# An antibody Fv against aspartate dehydrogenase from Clostridia

Target sequence: MAFFKKVPAVSYDPATQEPAVRRSICTGEMTVGFIDRRTGQFHDLRRVDGPKELEEFRKSVGGAEIKTIY

Starting Fv, with heavy and light chains each numbered sequentially: VH: EVQLQQSGPELVKPGASVKISCKTSGYTSTSYDMYWVKQSLGKSLEWIGGNDYGTGRVTYKQFFKGKATLTVDKSSSTAYMELRSLTSEDSAVYYCARVEPYDEDIKEFWGQGTSVTVSS VL: DIVMTQSQKFMSTSVGDRVSVTCKSSQNVEDIVAWYQQKPGQSPKALIYSASTRFSGVPDHFTGSGSGTDFTLTISNVQSADLAEYFCQQAPWGQVTFGGGTKLEIK

The two are predicted to dock like this:
Amino acid sequence: MAFFKKVPAVSYDPATQEPAVRRSICTGEMTVGFIDRRTGQFHDLRRVDGPKELEEFRKSVGGAEIKTIY
Amino acid sequence: EVQLQQSGPELVKPGASVKISCKTSGYTSTSYDMYWVKQSLGKSLEWIGGNDYGTGRVTYKQFFKGKATLTVDKSSSTAYMELRSLTSEDSAVYYCARVEPYDEDIKEFWGQGTSVTVSS
Amino acid sequence: DIVMTQSQKFMSTSVGDRVSVTCKSSQNVEDIVAWYQQKPGQSPKALIYSASTRFSGVPDHFTGSGSGTDFTLTISNVQSADLAEYFCQQAPWGQVTFGGGTKLEIK
């Protein structure tokens, strides 16, 4: 039986959390996480070091639109 | 209005170090995201490194690791770049740049440049 | 390291013309490209980020386009004040790299 490795869905509440990526203009670093919709505060999950890791995050939030912030 | 004022020109000998300052004046957001750029005569812009205020992390281009050290003194709104073990190849104009986010737009401010001349 | 190549080092044009400055990256940088203007004797000025979004206060005759590896800055209705060198820059994945520059001359 072939086993497919699947990126697990991240447990989050879409009513209060918005998936986002923060791009640092000064360093070129990118961090994925969630914005608290009530406060607007970004809570980082992890740094992503390439397009593969960013796509993994997108899949983990069920293909939801990812907002870019700076 | 936000302005970045860099320290004056440096004429130094090989092997010395120099510390360039970049002072921000005017009211700004809480972000102190800064980066530094080298421009040699007749050459392009080279990113040296930058700091991300939100993470507290400083990131350098690999070539400049060990050459440049970036620091920020928030109490005086002044960023610093120290260049060590200077050679003639370090002769250039050095710029600081600051990024200021706003609700709907991003602004980027540049210092006037600091000329560093390394002479033997 | 990612290399950004601006194959045209010099371009000459006239007031009212449209010119396109091109930039190629050595790797896919998605849309994480910026454009800078440096007028003679001045500091660089940011024009475009995210390939096509103008910084606040940048005139709308500057237009950015492209994604992946091929990027273009288009200057429509060129004005004498557009005499400058133009640099592309990429910023993904913890690296920041500038192109070699394109000097635009106005006749």
């Amino acid at each position: 039986m072939a086993f497919f490795k699947k990126v697990p869905a991240v447990s989050y509440d879409p009513a209060t959390q918005e998936p986002a990526v923060r791009r640092s203009i000064c360093t070129g670093e990118m961090t994925v996480g969630f914005i608290d919709r009530r406060t607007g505060q970004f809570h980082d999950l992890r740094r992503v070091d390439g397009p593969k890791e960013l796509e993994e995050f997108r899949k983990s939030v069920g293909g939801a639109e990812i907002k870019t912030i700076y | 209005e936000v302005q970045l004022q860099q320290s004056g020109p440096e004429l130094v000998k090989p092997g010395a170090s120099v510390k360039i300052s970049c002072k921000t004046s005017g009211y700004t957001s809480t972000s102190y995201d800064m980066y530094w750029v080298k421009q040699s005569l007749g050459k392009s812009l080279e990113w040296i490194g930058g700091n991300d205020y939100g993470t507290g992390r400083v990131t350098y281009k690999q070539f400049f690791k060990g050459k440049a050290t970036l620091t920020v003194d928030k109490s005086s709104s002044t960023a610093y770049m120290e260049l060590r073990s200077l050679t003639s190849e370090d002769s250039a104009v050095y710029y600081c740049a600051r990024v200021e986010p706003y609700d709907e737009d991003i602004k980027e401010f540049w210092g006037q440049g600091t000329s560093v001349t390394v002479s033997s | 390291d990612i290399v950004m190549t601006q194959s045209q080092k010099f371009m000459s044009t006239s007031v009212g013309d449209r010119v396109s400055v091109t930039c190629k990256s050595s790797q896919n940088v998605e849309d994480i490209v910026a454009w800078y203007q440096q007028k003679p004797g001045q500091s660089p000025k940011a024009l475009i980020y995210s390939a096509s979004t103008r910084f606040s206060g940048v005139p709308d005759h500057f237009t950015g386009s492209g994604s992946g590896t091929d990027f273009t800055l288009t200057i429509s209705n060129v004005q004498s004040a557009d005499l400058a060198e133009y640099f592309c820059q990429q910023a993904p994945w913890g690296q920041v790299t500038f192109g070699g520059g394109t000097k635009l001359e106005i006749k």

All the structures and binding effects described here were computed, and none was measured.

## Heavy CDR3 and the light-chain loops

The first trial, heavy Pro101Ile, was predicted to be damaging relative to the starting Fv, which remained the working design. The proline, in CDR3, had no consistent contact with the target, and the isoleucine variant could not be placed with confidence. Removing a proline loosens the backbone, which may have mattered, but the contacts offered no explanation.

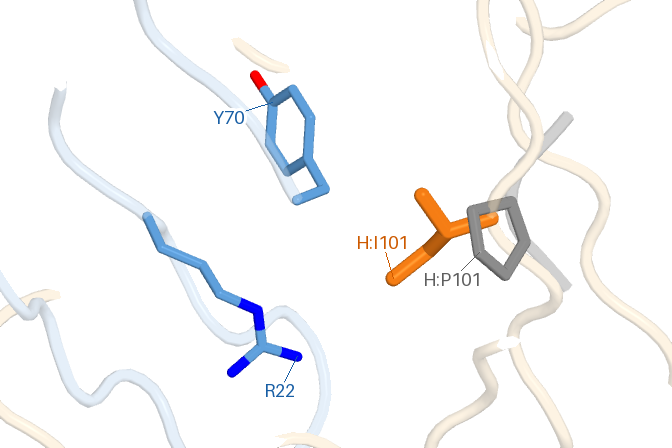
Heavy Pro101Ile overlaid on the earlier pose near target Arg22 and Tyr70, with the old side chain gray, the new one orange and target residues blue. Dashes in these pictures mark polar contacts in a single prediction; a bond that most other predictions lack is treated as absent in the text.

Heavy Thr55Glu with light Ala91Leu/Trp93Val/Gly94Asn also came out behind in the prediction. Heavy Thr55 in CDR2 had only grazed target Arg22, as light Ala91 had target Gly28. The other light CDR3 residues were more deeply involved: Trp93 and Gly94 both made backbone hydrogen bonds with Gly28, and the tryptophan lay against target Met30, Asp49, Gly50 and Pro51. Valine could hardly cover that surface, but with no reliable pose and several changes at once, the cause stayed open.

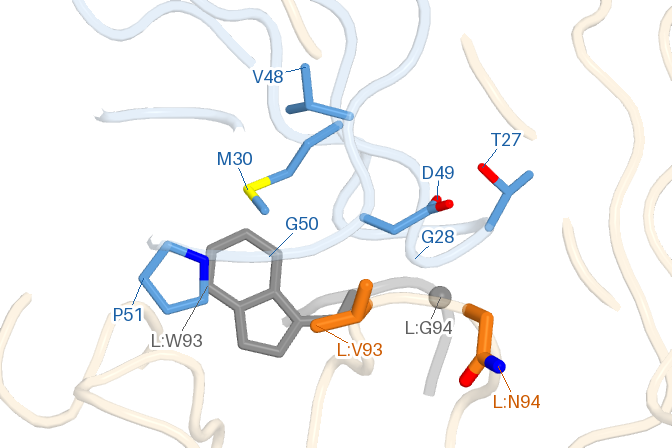
Light Trp93Val/Gly94Asn beside target Gly28, Met30 and the stretch from Val48 to Pro51.

The next trial combined heavy Tyr35Pro/Val99Pro with light Asp31Gly/Ile32Glu, and the modelled interaction got weaker. Heavy Tyr35 in CDR1 had rested on target Cys26, and Val99 in CDR3 on Ile25 and Cys26. In light CDR1, Asp31 had formed a salt bridge with target Arg23, while Ile32 lay against Arg23 and Met30. No dependable pose emerged. The prolines could have distorted the backbone, and the glutamate put charge where a hydrophobic side chain had been, so there were several plausible culprits.

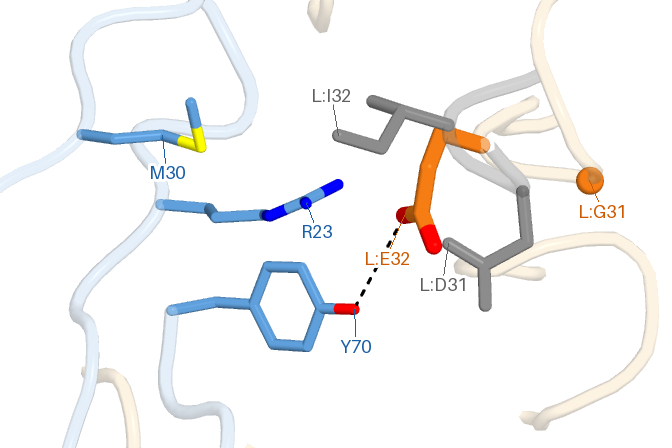
Light Asp31Gly/Ile32Glu with target Arg23, Met30 and Tyr70.

Light Trp93Thr, made alone, was predicted to bind worse, and its placement was again uncertain. Threonine could in principle keep the backbone hydrogen bond to target Gly28, but, like valine, it is small and branched. The likely loss was therefore the broad indole ring spanning target Met30 and Asp49 to Pro51.

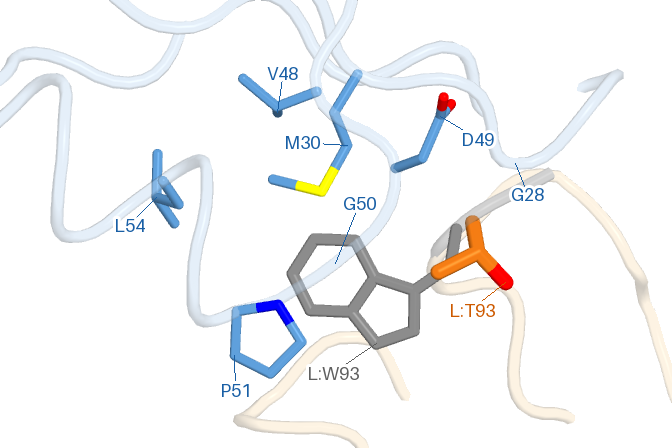
Light Trp93Thr superimposed on the earlier pose, with target Gly28, Met30, Val48 to Pro51 and Leu54.

## The heavy chain around target Arg22 to Glu29

Heavy Ile106Leu was predicted to be tolerated, with no real gain, and was not kept. Leucine sat against target Ile25 and Tyr70 just as isoleucine had. This CDR3 position apparently accepted either shape of aliphatic side chain.

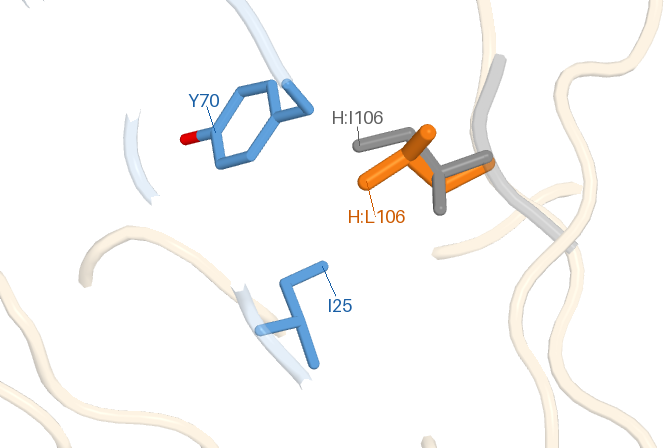
Heavy Ile106Leu next to target Ile25 and Tyr70.

With heavy Tyr35Phe, the Fv was predicted to bind more weakly. Phenylalanine retained the ring that had leaned on target Cys26, yet the complex could no longer be modelled confidently. That pointed to a role for the hydroxyl, perhaps within the antibody itself, although the target contacts did not reveal one.

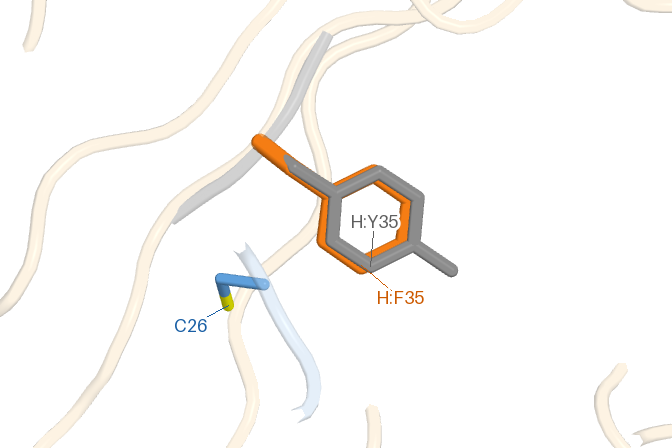
Heavy Tyr35Phe laid onto the earlier pose at target Cys26.

Heavy Met34Arg/Arg57Tyr/Glu108Gly with light Ser50Gly fell behind the working design in the prediction. Heavy Met34 in CDR1 and Glu108 in CDR3 had only brushed target Cys26 and Ile25, respectively. Heavy Arg57 in CDR2 had paired with target Glu29, while lying near the like charge of target Arg47, and light Ser50 in CDR2 had hydrogen-bonded to target Tyr70. Losing those polar side chains may have hurt, but the variant had no trustworthy pose and the effects could not be separated.

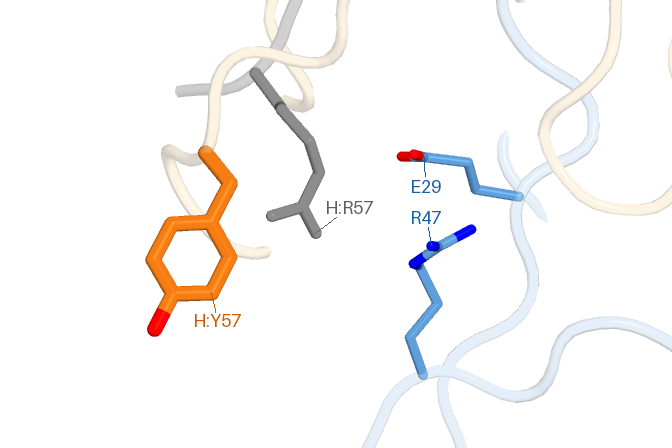
Heavy Arg57Tyr with target Glu29 and Arg47.

Heavy Asp33Gly left predicted binding about where it was, and the aspartate stayed. This CDR1 residue had formed a salt bridge with target Arg22, whereas glycine made only a glancing contact with Cys26. The bridge evidently contributed little overall, as can happen when pairing two charges barely repays the cost of stripping away their water.

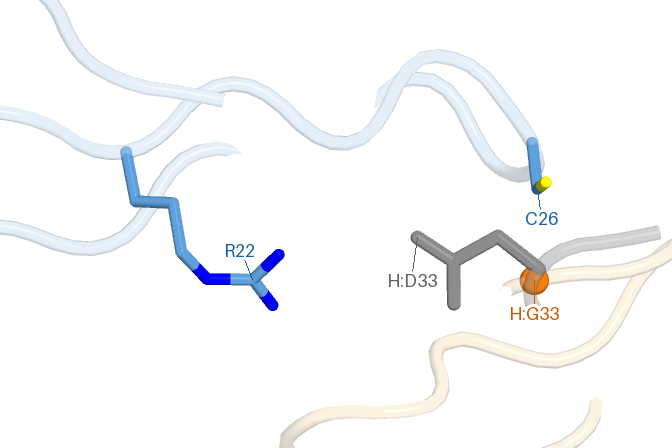
Heavy Asp33Gly near target Arg22 and Cys26.

Heavy Met34Phe/Asp52Asn/Gly54His with light Tyr49Phe was predicted to bind far more tightly, and it became the working design. In heavy CDR2, Asp52 had made a salt bridge with target Arg22 and a hydrogen bond with Ser24, but had also sat close to the negative Glu29. Neutral Asn52 gave up those bonds and hydrogen-bonded to Glu29 itself. Heavy His54 lay against target Arg22, where glycine had made no lasting contact.

The remaining changes altered little at the interface: heavy Phe34 still only skimmed target Cys26, and light Phe49, in the framework, rested on target Tyr70 as the tyrosine had. Relief of charge repulsion and new packing in CDR2 were the most plausible reasons for the gain, though this trial could not assign credit to any single change.

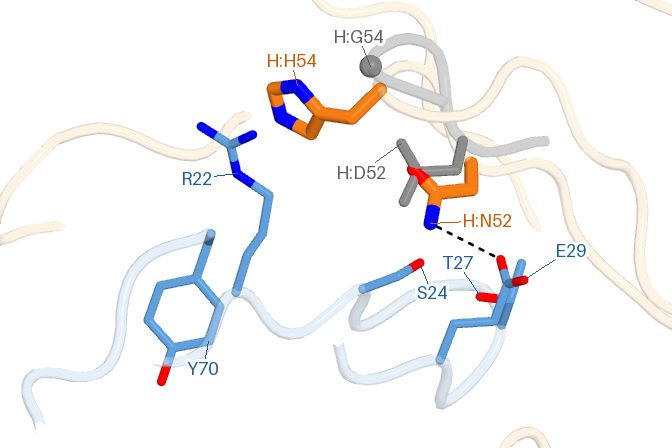
Heavy Asp52Asn/Gly54His among target Arg22, Ser24, Thr27, Glu29 and Tyr70.

## Light CDR3 and CDR1

Light Pro92Ala was predicted to be advantageous and was carried forward. The CDR3 proline had marginal contact with target Gly28 and Met30, and alanine kept only the touch on Gly28. The gains appeared elsewhere. Light Val96 settled against target Thr27, and heavy His54 formed hydrogen bonds with target Arg22 and the backbone of Tyr70. Releasing the proline's constraint may have let the loop, and with it the whole Fv, seat better.

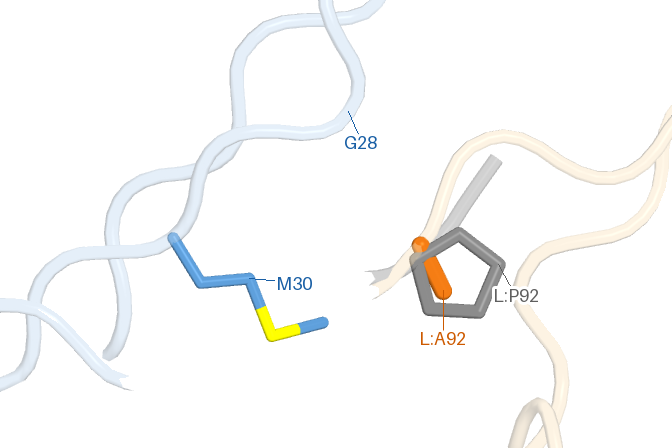
Light Pro92Ala beside target Gly28 and Met30.

For light Glu30Thr, the prediction was essentially unchanged, so the glutamate was retained. From CDR1 it had reached the target's helical surface, lying on Leu54 and forming a salt bridge with Arg58. The shorter threonine just brushed Leu54. Here too, an attractive-looking charge pair seemed dispensable.

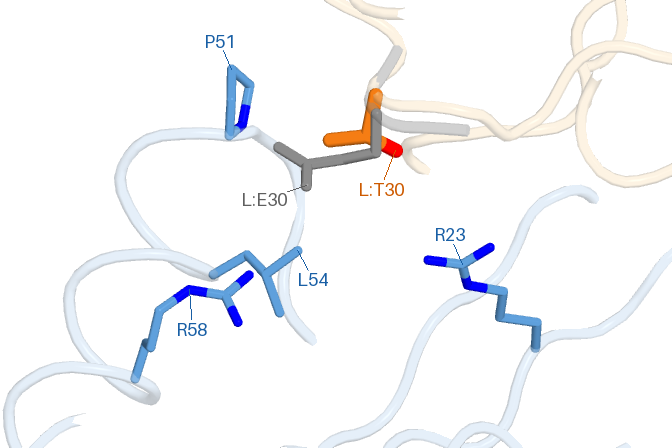
Light Glu30Thr with target Arg23, Pro51, Leu54 and Arg58.

The modelled interaction got much weaker with heavy Phe34Leu/Ile106Asp and light Ala92Leu/Gly94Ala. Heavy Leu34 remained peripheral to target Cys26, but Asp106 lost the isoleucine's packing on target Tyr70 and found no stable partner. Light Leu92 grazed target Arg23 instead of Gly28, and light Ala94 lost the backbone hydrogen bond to Gly28, keeping only faint contact with it and Thr27.

The pose shifted as well. Heavy His54 lost its bond to the target Tyr70 backbone, heavy Thr59 left target Thr27, and heavy Val99 left target Cys26. A new hydrogen bond from heavy Asp33 to target Ser24 and a salt bridge from light Glu30 to target Arg23 did not compensate. A charge at a hydrophobic contact and a methyl group at a close backbone approach were both reasonable suspects, but neither was tested alone.

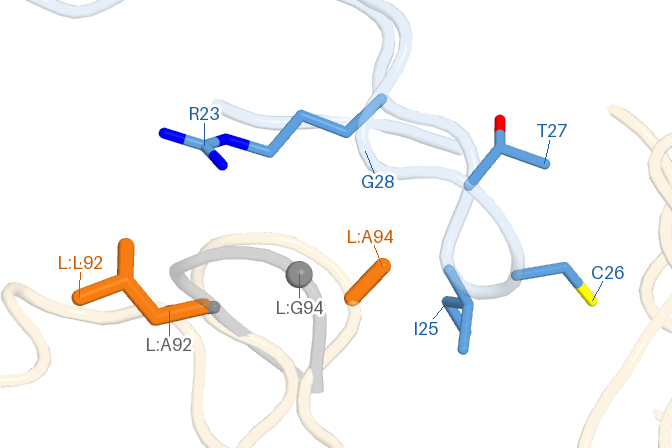
Light Ala92Leu/Gly94Ala, with the old binder laid onto the new pose, beside target Arg23 and Ile25 to Gly28.

## The heavy-chain loops

Heavy Asn52Val was predicted to be damaging. Valine leaned on target Thr27 but could not replace the asparagine's hydrogen bond to Glu29. The surroundings also rearranged: heavy His54 lost its bond to the target Tyr70 backbone, light Ser50 lost one to target Arg23, and light Glu30 traded target Arg58 for Arg23. Heavy Arg57 gained packing on target Arg47, and the light Ala92 backbone bonded to target Arg23, but the balance was unfavorable. Taken with the earlier aspartate, this suggested that heavy position 52 suited a neutral hydrogen-bond donor.

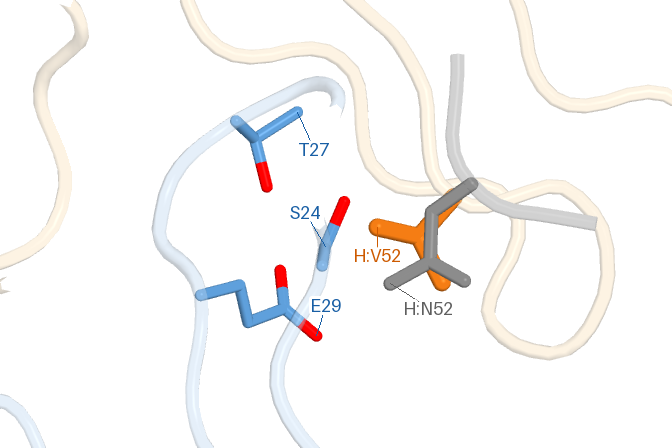
Heavy Asn52Val with target Ser24, Thr27 and Glu29.

Heavy Pro101Ile, tried again on the current working design, came out ahead in the prediction and was adopted. By now the proline rested on target Tyr70, and isoleucine kept that contact, perhaps covering the ring more fully. In the first trial, this position had no steady partner. The opposite outcomes suggested that the larger hydrophobic side chain paid off only once the loop was seated against Tyr70.

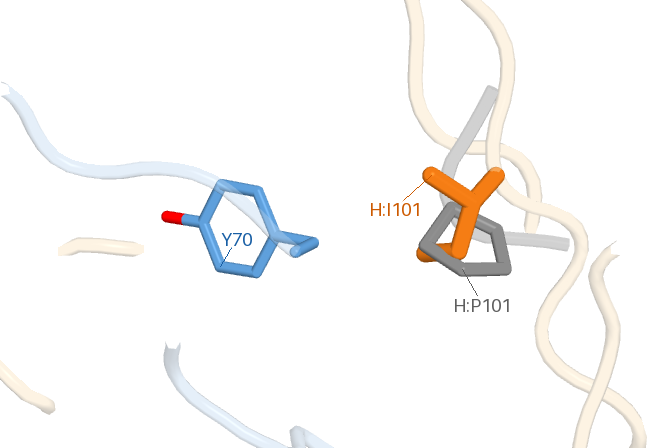
Heavy Pro101Ile against target Tyr70.

Heavy Phe34Asn was predicted to be neutral and was not kept. Both side chains were at the very edge of contact with target Cys26. In heavy CDR3, Asp103 gained a backbone hydrogen bond with target Tyr70, and Glu104 gained packing and a salt bridge with target Lys67, without a net benefit. Since so different a residue served equally well, the phenylalanine was probably not central to the earlier large gain.

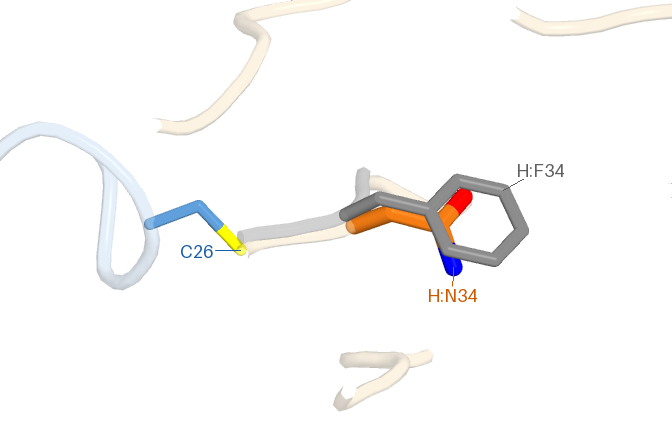
Heavy Phe34Asn near target Cys26.

The best design overall carried heavy Met34Phe/Asp52Asn/Gly54His/Pro101Ile and light Tyr49Phe/Pro92Ala. It was predicted to bind far better than the starting Fv, and its interface was modelled with confidence.

Its sequence: VH: EVQLQQSGPELVKPGASVKISCKTSGYTSTSYDFYWVKQSLGKSLEWIGGNNYHTGRVTYKQFFKGKATLTVDKSSSTAYMELRSLTSEDSAVYYCARVEIYDEDIKEFWGQGTSVTVSS VL: DIVMTQSQKFMSTSVGDRVSVTCKSSQNVEDIVAWYQQKPGQSPKALIFSASTRFSGVPDHFTGSGSGTDFTLTISNVQSADLAEYFCQQAAWGQVTFGGGTKLEIK

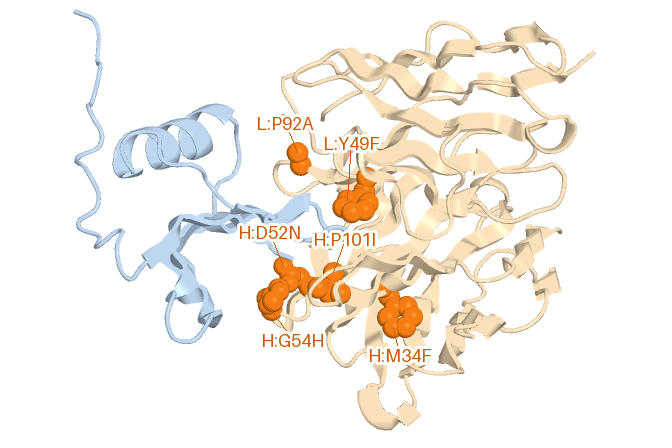
The final complex, with the target pale blue, the binder pale orange and side chains that differ from the start shown as orange spheres.

## What the target wants

The predictions favored a close grip on the target loop from Ile25 to Thr27 and on the adjoining Gly28. Heavy Tyr35, Thr59 and Val99 and light Val96 supplied packing, while heavy Trp47 and light Trp93, Gly94 and Gln95 hydrogen-bonded to the target backbone. A large aromatic was preferred at light 93, over target Met30 and Pro51. Around target Tyr70, aliphatic residues suited heavy 106 and, once the loop was seated, heavy 101. In heavy CDR2, the favored combination was a neutral donor at 52 facing target Glu29 and histidine at 54 against target Arg22.

The salt bridges from heavy 33 and light 30 appeared optional, and heavy 34 accepted either phenylalanine or asparagine. The predictions argued against shrinking light Trp93, removing the heavy Tyr35 hydroxyl, putting valine at heavy 52 or keeping proline at light 92. More tentatively, because these were only seen among other changes, they disfavored an acid at heavy 52 or 106 and any side chain at light 94.